# Designing a minibinder for a β-sheet surface of PLCG1

A surface of β-strands and greasy side chains poses a double problem: a binder must satisfy backbone hydrogen bonds while covering nonpolar groups without stranding a charge. Our site is on PLCG1 from Mytilus edulis. Everything said here about binding comes from computed structures, not measurements.

Target: MAAQSSVNVAQSAFVCQLCDHNKVEWKCEECGIFLCSTCKEKIHPRLKSSEKHRIVSIQDIWKNIEPWNYGKMTRVEADTLLKKYNHMGDGAFLVRESRTLTGNYILSILIKDETVHLRIHTKEESGQLKYDFNGNLFDSLDNYIEFLKHGTHIFVFGVSDKAISLTKPIPK

Starting binder: SEEARRFLARLGLSEEERRELKAFLEDLREEARREARARARRGQPPRPKSVILVGPGSQTASFLSERQIERVLAELN

In silico complex, binder last:
């Protein structure tokens, strides 16, 4: 799955920091610890001032890190979602992993009331997966997307009448 | 250049599509020049511009770097 990024905080806490054996599912912002659901319910409430603590799910943390990343999604699902958000205008986008070609990522972009789907190519270099845009290699999808947002325009023959750039991710 | 000529040939553009591409790239080049001047006045380095061209039928995509844009424009003129 695309969460290979060393969101080092999440990876460094593979196991609950309160019991040392269950899978991490939560983070307490105030304590700075990662904990399982059992400890969230049974151990953490015994800590001083714990009732004032914000405990957020790990999935919600990852969602905020990559707001454009929708995981596995078909073209039809992407078309439906982008059509729903047509009011956001040209350049609204998401990144999805193909359900039919596992490991293939697609950038789906709203352009002139239509959806354009662009494959994100990958290349292995020195044992590491890189994201390849016409010979430009990026270490992560995040870097790839930031490159596109800040220096790349999109022209679709027969559709575009002006420069289109990536704007905002479709809200989750 | 020969590289730009091969690139354009690979796209298989109609005369209308060539005109559209030329007009778009000319506008982009002018916008990039205006932005570079504005950034220079603020003491900022230029930001290179590039383009993704999505072919007829939205099935293929090609990339043009800032340098390649100039070469392609020369070939379209």
């Amino acid at each position: 799955m695309a969460a290979q990024s060393s969101v080092n905080v999440a990876q460094s806490a593979f196991v609950c920091q309160l019991c040392d054996h269950n899978k991490v599912e939560w983070k307490c912002e105030e304590c700075g610890i990662f904990l399982c659901s059992t400890c969230k319910e049974k151990i953490h409430p015994r800590l001083k001032s714990s009732e004032k603590h914000r405990i957020v799910s790990i999935q919600d943390i990852w969602k905020n890190i990559e707001p454009w990343n929708y995981g596995k999604m078909t073209r039809v699902e992407a078309d439906t979602l982008l059509k729903k958000y047509n009011h956001m205008g040209d350049g609204a986008f998401l990144v999805r992993e193909s359900r039919t070609l596992t490991g293939n990522y697609i950038l789906s972009i709203l352009i002139k009331d239509e959806t354009v789907h662009l494959r994100i190519h990958t290349k292995e270099e020195s044992g590491q997966l890189k994201y390849d845009f016409n010979g430009n290699l990026f270490d992560s999808l995040d870097n790839y997307i930031e490159f596109l947002k800040h220096g790349t325009h999109i022209f679709v023959f027969g559709v575009s009448d002006k420069a289109i750039s990536l704007t905002k991710p479709i809200p989750k | 250049s020969e590289e730009a000529r091969r690139f354009l040939a690979r796209l298989g553009l109609s005369e209308e599509e060539r005109r559209e591409l030329k007009a778009f790239l000319e506008d982009l080049r002018e916008e990039a020049r205006r932005e570079a001047r504005a950034r220079a006045r603020r003491g900022q380095p230029p930001r290179p511009k590039s383009v993704i061209l999505v072919g007829p039928g939205s099935q293929t995509a090609s990339f043009l770097s800032e340098r390649q844009i100039e070469r392609v424009l020369a070939e379209l003129n």

The binder has 77 residues, so numbers above 100 belong to the target. Initially, its first strand pairs with target H153, F155 and F157 through the backbone of S50, I52 and V54. Its second helix covers those target side chains, and its second strand reaches F133. Each mutant is made from, and compared with, the template, meaning the best design so far.

## 1. F63→R

With F63→R, the modelled interface deteriorates sharply. In the second strand, F63 lies against target F133 and N134; with arginine, no reliable pose emerges. A flexible, charged side chain is probably a poor substitute for a ring at this aromatic patch.

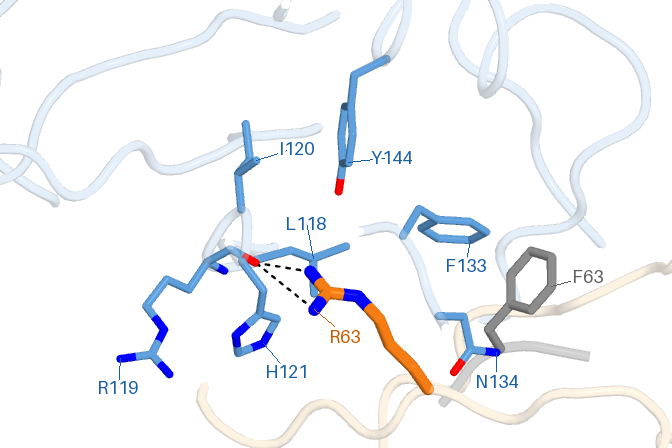
F63→R near target F133 and N134, with the old side chain gray, the new one orange and target residues blue. Only one of the repeated predictions is pictured each time, with dashes for its possible hydrogen bonds; the discussion ignores those that don't recur across predictions.

## 2. V51→I and V54→K

Combining V51→I and V54→K makes the modelled interface deteriorate severely, leaving placement uncertain. V51 only grazes the target, whereas V54 nestles against V116, L118 and V156. Burying lysine there looks costly, although the mutations are not tested separately.

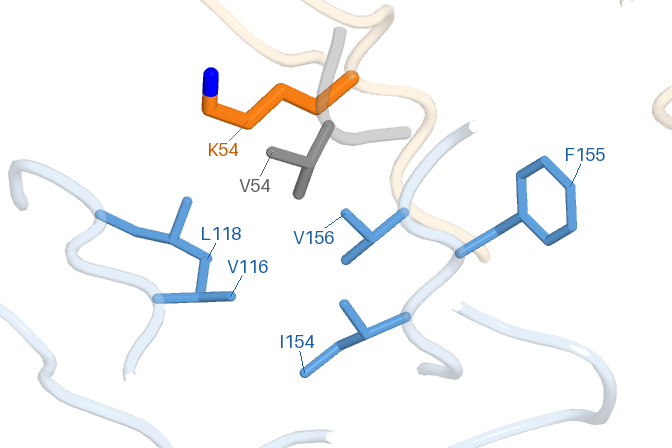
V54→K, overlaid on the earlier pose, beside target V116, L118 and V156.

## 3. V51→S and L53→I

V51→S with L53→I also brings a large deterioration, and the model cannot settle on a pose. L53 normally rests on target F155. Isoleucine may fit that ring differently, or serine may weaken the strand.

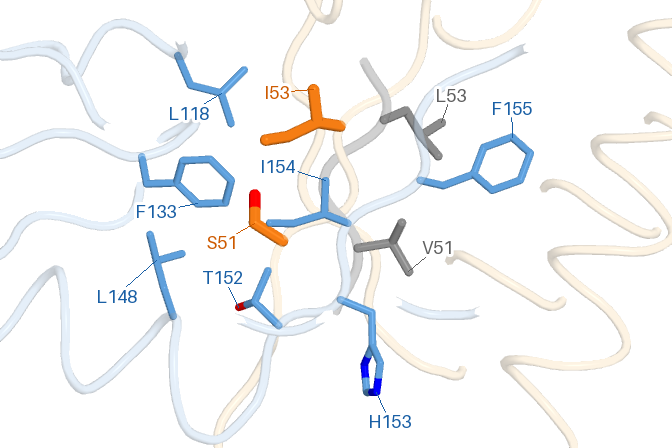
V51→S and L53→I, overlaid on the earlier pose, near target H153 and F155.

## 4. L21→I and V51→Q

The modelled interface deteriorates greatly under L21→I and V51→Q, with no dependable docking. Helical L21 touches target F157, and isoleucine is less suited to helices. However, every V51 mutant so far has fared badly, so this lightly contacting position may matter too.

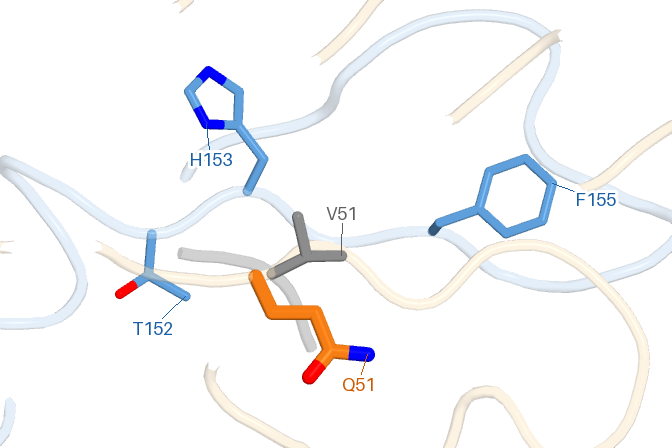
V51→Q, overlaid on the earlier pose, near target T152, H153 and F155.

## 5. E20→M

E20→M leaves the modelled interface essentially unchanged. Glutamate in the second helix skims target F155, F157 and G158, while methionine settles onto F155. The added nonpolar contact brings no clear benefit, and the template stays.

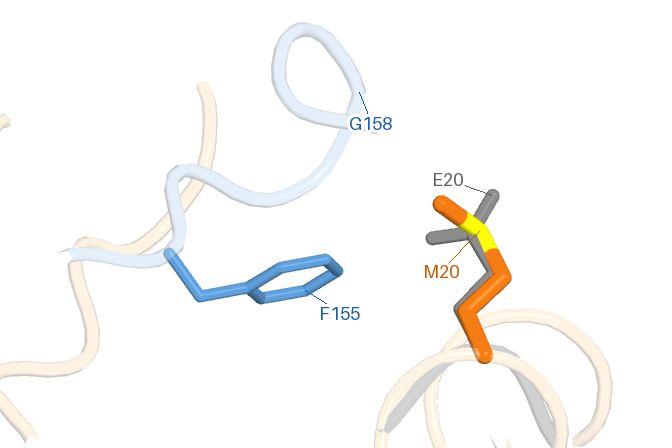
E20→M beside target F155 and G158, with the old binder overlaid on the new pose.

## 6. A61→Q

With A61→Q, the modelled interface improves. Alanine in the second strand scarcely reaches target L118; glutamine lies against it and hydrogen-bonds to the R119 backbone. Its length and amide tip plausibly suit a greasy spot bordered by exposed backbone. Binder S50 also trades its hydrogen bond to T152 for packing with T152 and F133. This mutant becomes the template.

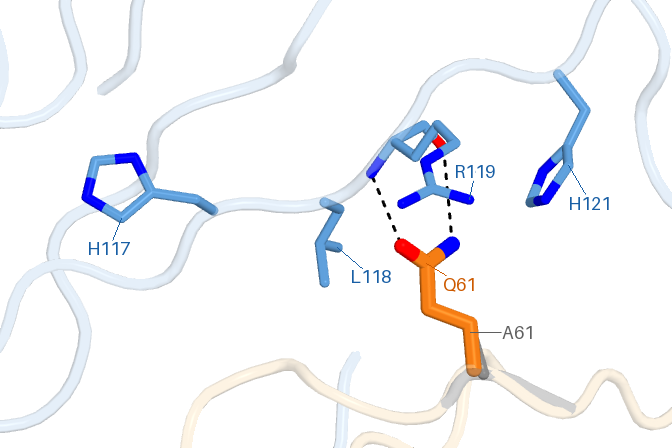
A61→Q beside target L118 and R119, with the old binder overlaid on the new pose.

## 7. E17→Q

E17→Q improves the modelled interface again and is carried forward. Both side chains touch target F157 from the second helix, but a neutral amide may be easier to hold against that ring than a carboxylate. Binder E20 now packs against F155, and P56 firms up its contact with F157.

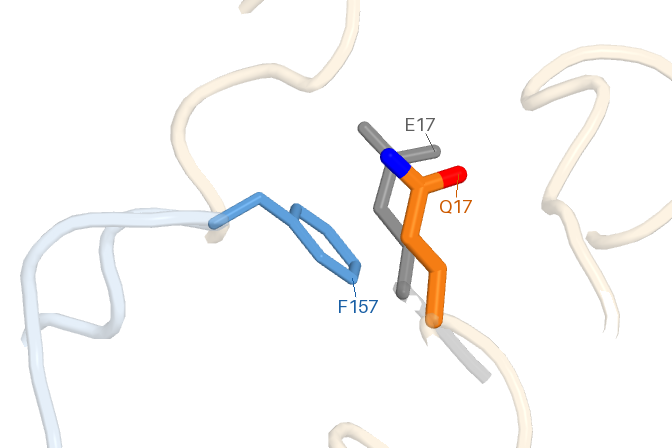
E17→Q beside target F157.

## 8. E20→R and L53→T

Pairing E20→R with L53→T causes a steep deterioration, and no trustworthy complex is predicted. Both original residues help cover target F155. Threonine offers less nonpolar surface and arginine reverses a charge, so either could be responsible.

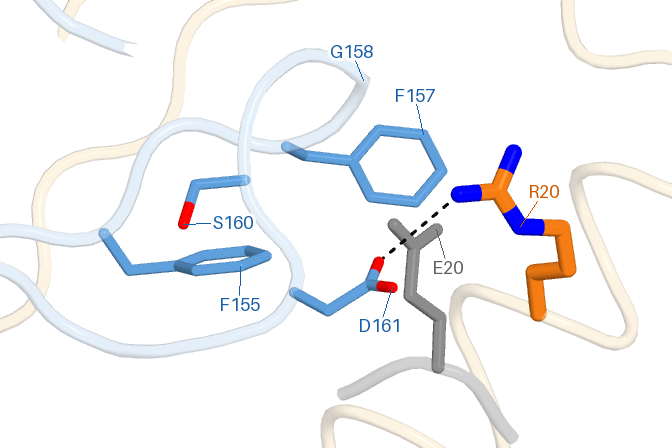
E20→R near target F155, F157 and D161.

## 9. I52→T

The modelled interface deteriorates markedly with I52→T. Isoleucine, in the middle of the paired strand, fits among target L118, F133, T152 and I154. Threonine keeps the backbone pairing and adds hydrogen bonds to T152, but loses L118, while binder V54 loses V116. Polar bonds apparently cannot repay the lost hydrophobic filling.

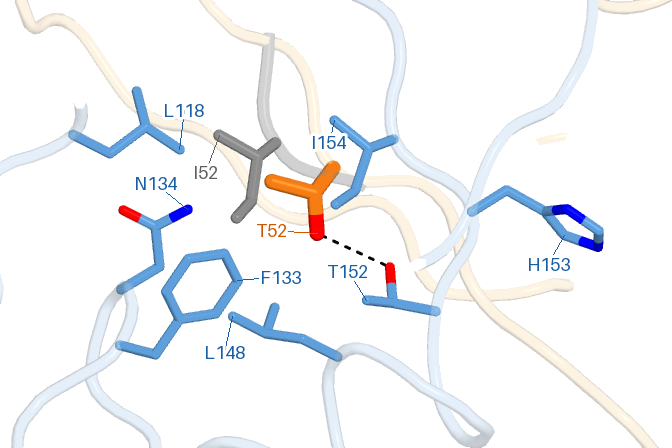
I52→T among target L118, F133, T152 and I154.

## 10. F24→I and P56→I

F24→I and P56→I together make the modelled interface deteriorate drastically, with no convincing pose. Helical F24 covers target F155 and A163, and loop residue P56 meets F157. Losing a broad ring, a rigid backbone or both could explain this.

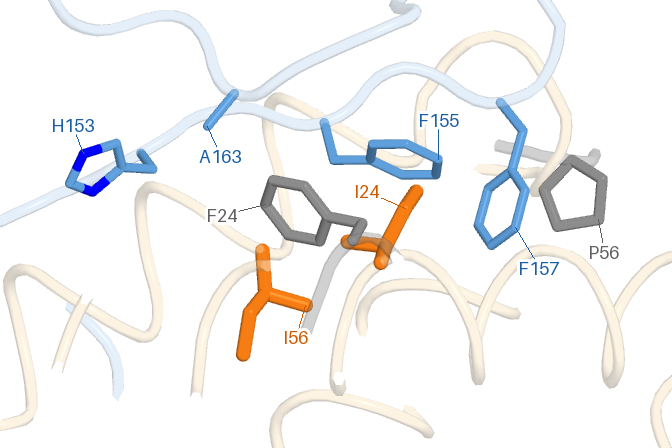
F24→I and P56→I, overlaid on the earlier pose, near target F155, F157 and A163.

## 11. R71→E

Under R71→E, the modelled interface deteriorates. Neither residue makes lasting target contact from the third helix. Binder V54 slips from V116 and P56 from F157, but the contacts do not reveal why.

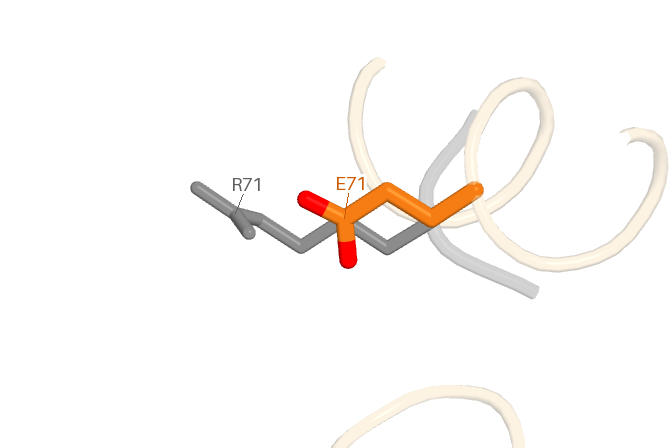
R71→E, with no target residue close enough to draw.

## 12. E20→V

E20→V makes the modelled interface deteriorate. Glutamate touches target F155 and F157, whereas valine reaches only F155, and binder V54 loses V116. Since methionine was tolerated on an earlier template, valine's short, branched shape seems a likelier cause than the missing charge.

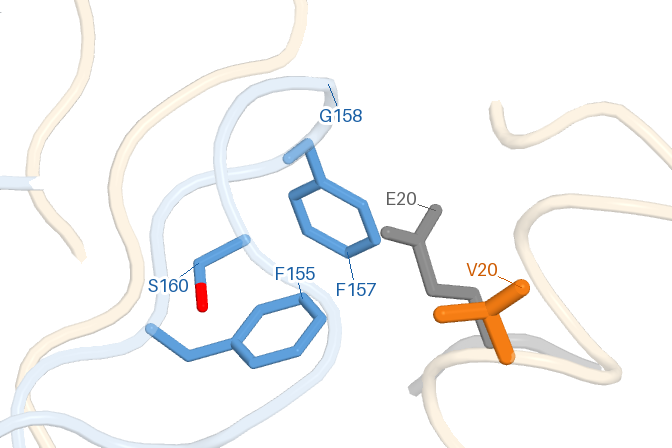
E20→V near target F155 and F157.

## 13. I52→V

Trimming the strand with I52→V brings a deterioration, though less than threonine did. Valine retains the backbone pairing and target F133, but gives up packing with L118, T152 and I154. Together, the two mutants suggest that both size and nonpolar character count here.

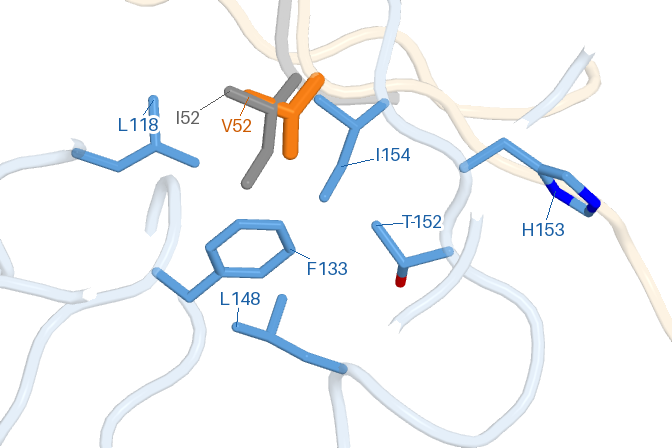
I52→V among target L118, F133, T152 and I154.

## 14. E20→L and L53→K

The modelled interface deteriorates heavily with E20→L and L53→K, and the binder's position becomes unreliable. Lysine brings a charge to where leucine covered target F155, a plausible penalty, but the effect of leucine at position 20 cannot be separated from it.

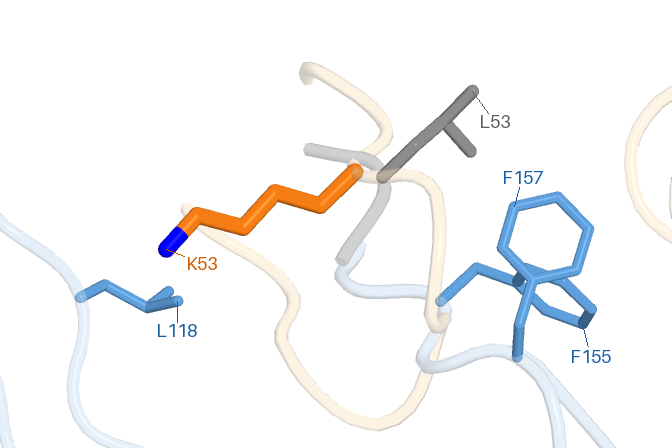
L53→K, overlaid on the earlier pose, near target F155 and F157.

## 15. R47→E and P56→V

A major deterioration follows R47→E with P56→V, and no credible arrangement is found. Loop residue R47 only brushes target H150, while P56 sits against F157. Proline's shape may matter, though both of its replacements have come with another mutation.

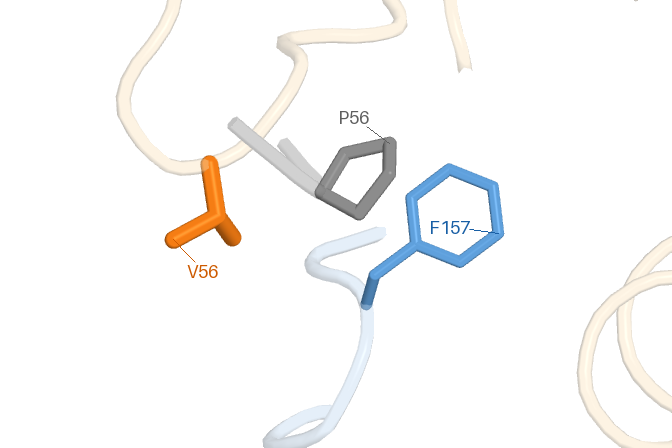
P56→V, overlaid on the earlier pose, beside target F157.

## 16. E26→R and G55→P

With E26→R and G55→P, the modelled interface deteriorates. Position 26 stays clear of the target, and position 55 grazes F157 before and after. Binder E20 loses F155 and V54 loses V116. Proline might strain the end of the paired strand, but its effect is not isolated.

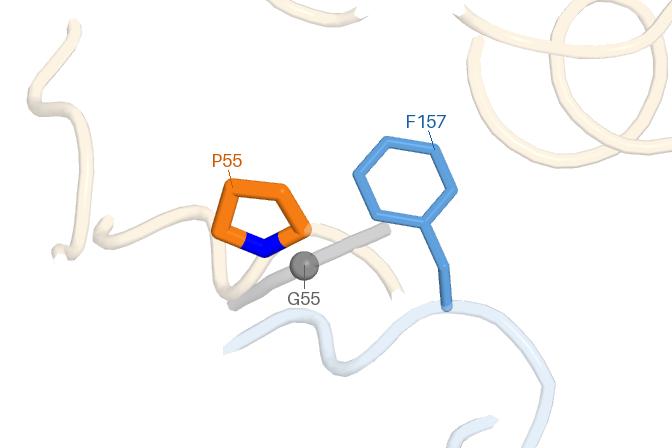
G55→P near target F157.

## 17. S62→V and R71→E

S62→V with R71→E improves the modelled interface, and both mutations are kept. Serine has no steady target contact, valine lightly touches F133 and N134, and position 71 remains out of contact. Because R71→E alone hurt this same template, S62→V appears to make the difference, perhaps through valine's preference for strands.

Binder F24 gains H153, and S50 gains F147 and a hydrogen bond to T152 while losing its backbone bond to G151. The V54–V116 and P56–F157 contacts disappear here too, so their loss alone cannot explain earlier setbacks.

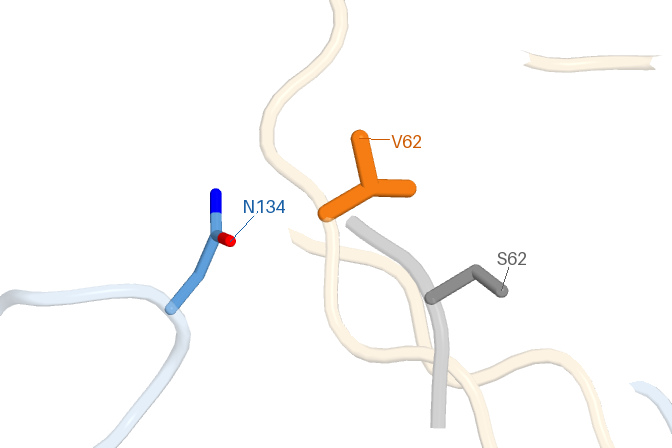
S62→V near target N134, with the old binder overlaid on the new pose.

## The resulting design

The best design carries E17→Q, A61→Q, S62→V and R71→E. Its modelled interface is confidently placed and greatly improved over the start.

Final binder: SEEARRFLARLGLSEEQRRELKAFLEDLREEARREARARARRGQPPRPKSVILVGPGSQTQVFLSERQIEEVLAELN

The second strand seems to have shifted. Binder Q59 now contacts L118 and the R119 backbone, while Q61 lies against F133 and hydrogen-bonds to Y144 and the N134 backbone.

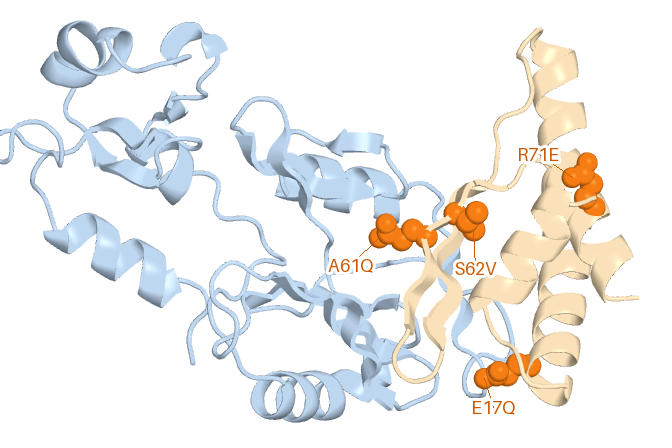
The final complex, with the target pale blue, the binder pale orange and side chains that differ from the start as orange spheres.

## What this target wants

The predictions favor a strand paired with target H153, F155 and F157, with a full-sized hydrophobic side chain, isoleucine, at binder position 52. They also favor aromatic F63 against target F133, neutral glutamine at 17 beside F157, and glutamine at 61, where its amide can reach polar groups. Valine at 62 is favored, at least alongside E71.

Evidence for keeping nonpolar L21, F24, V51, L53, V54 and P56 is less direct, since each is changed only in a double mutant. Position 20 appears to prefer a long side chain.

The predictions argue against shrinking position 52 or making it polar, against arginine at 63, and probably against charges at 53 and 54. Extra hydrogen bonds are not expected to compensate for an underfilled hydrophobic centre.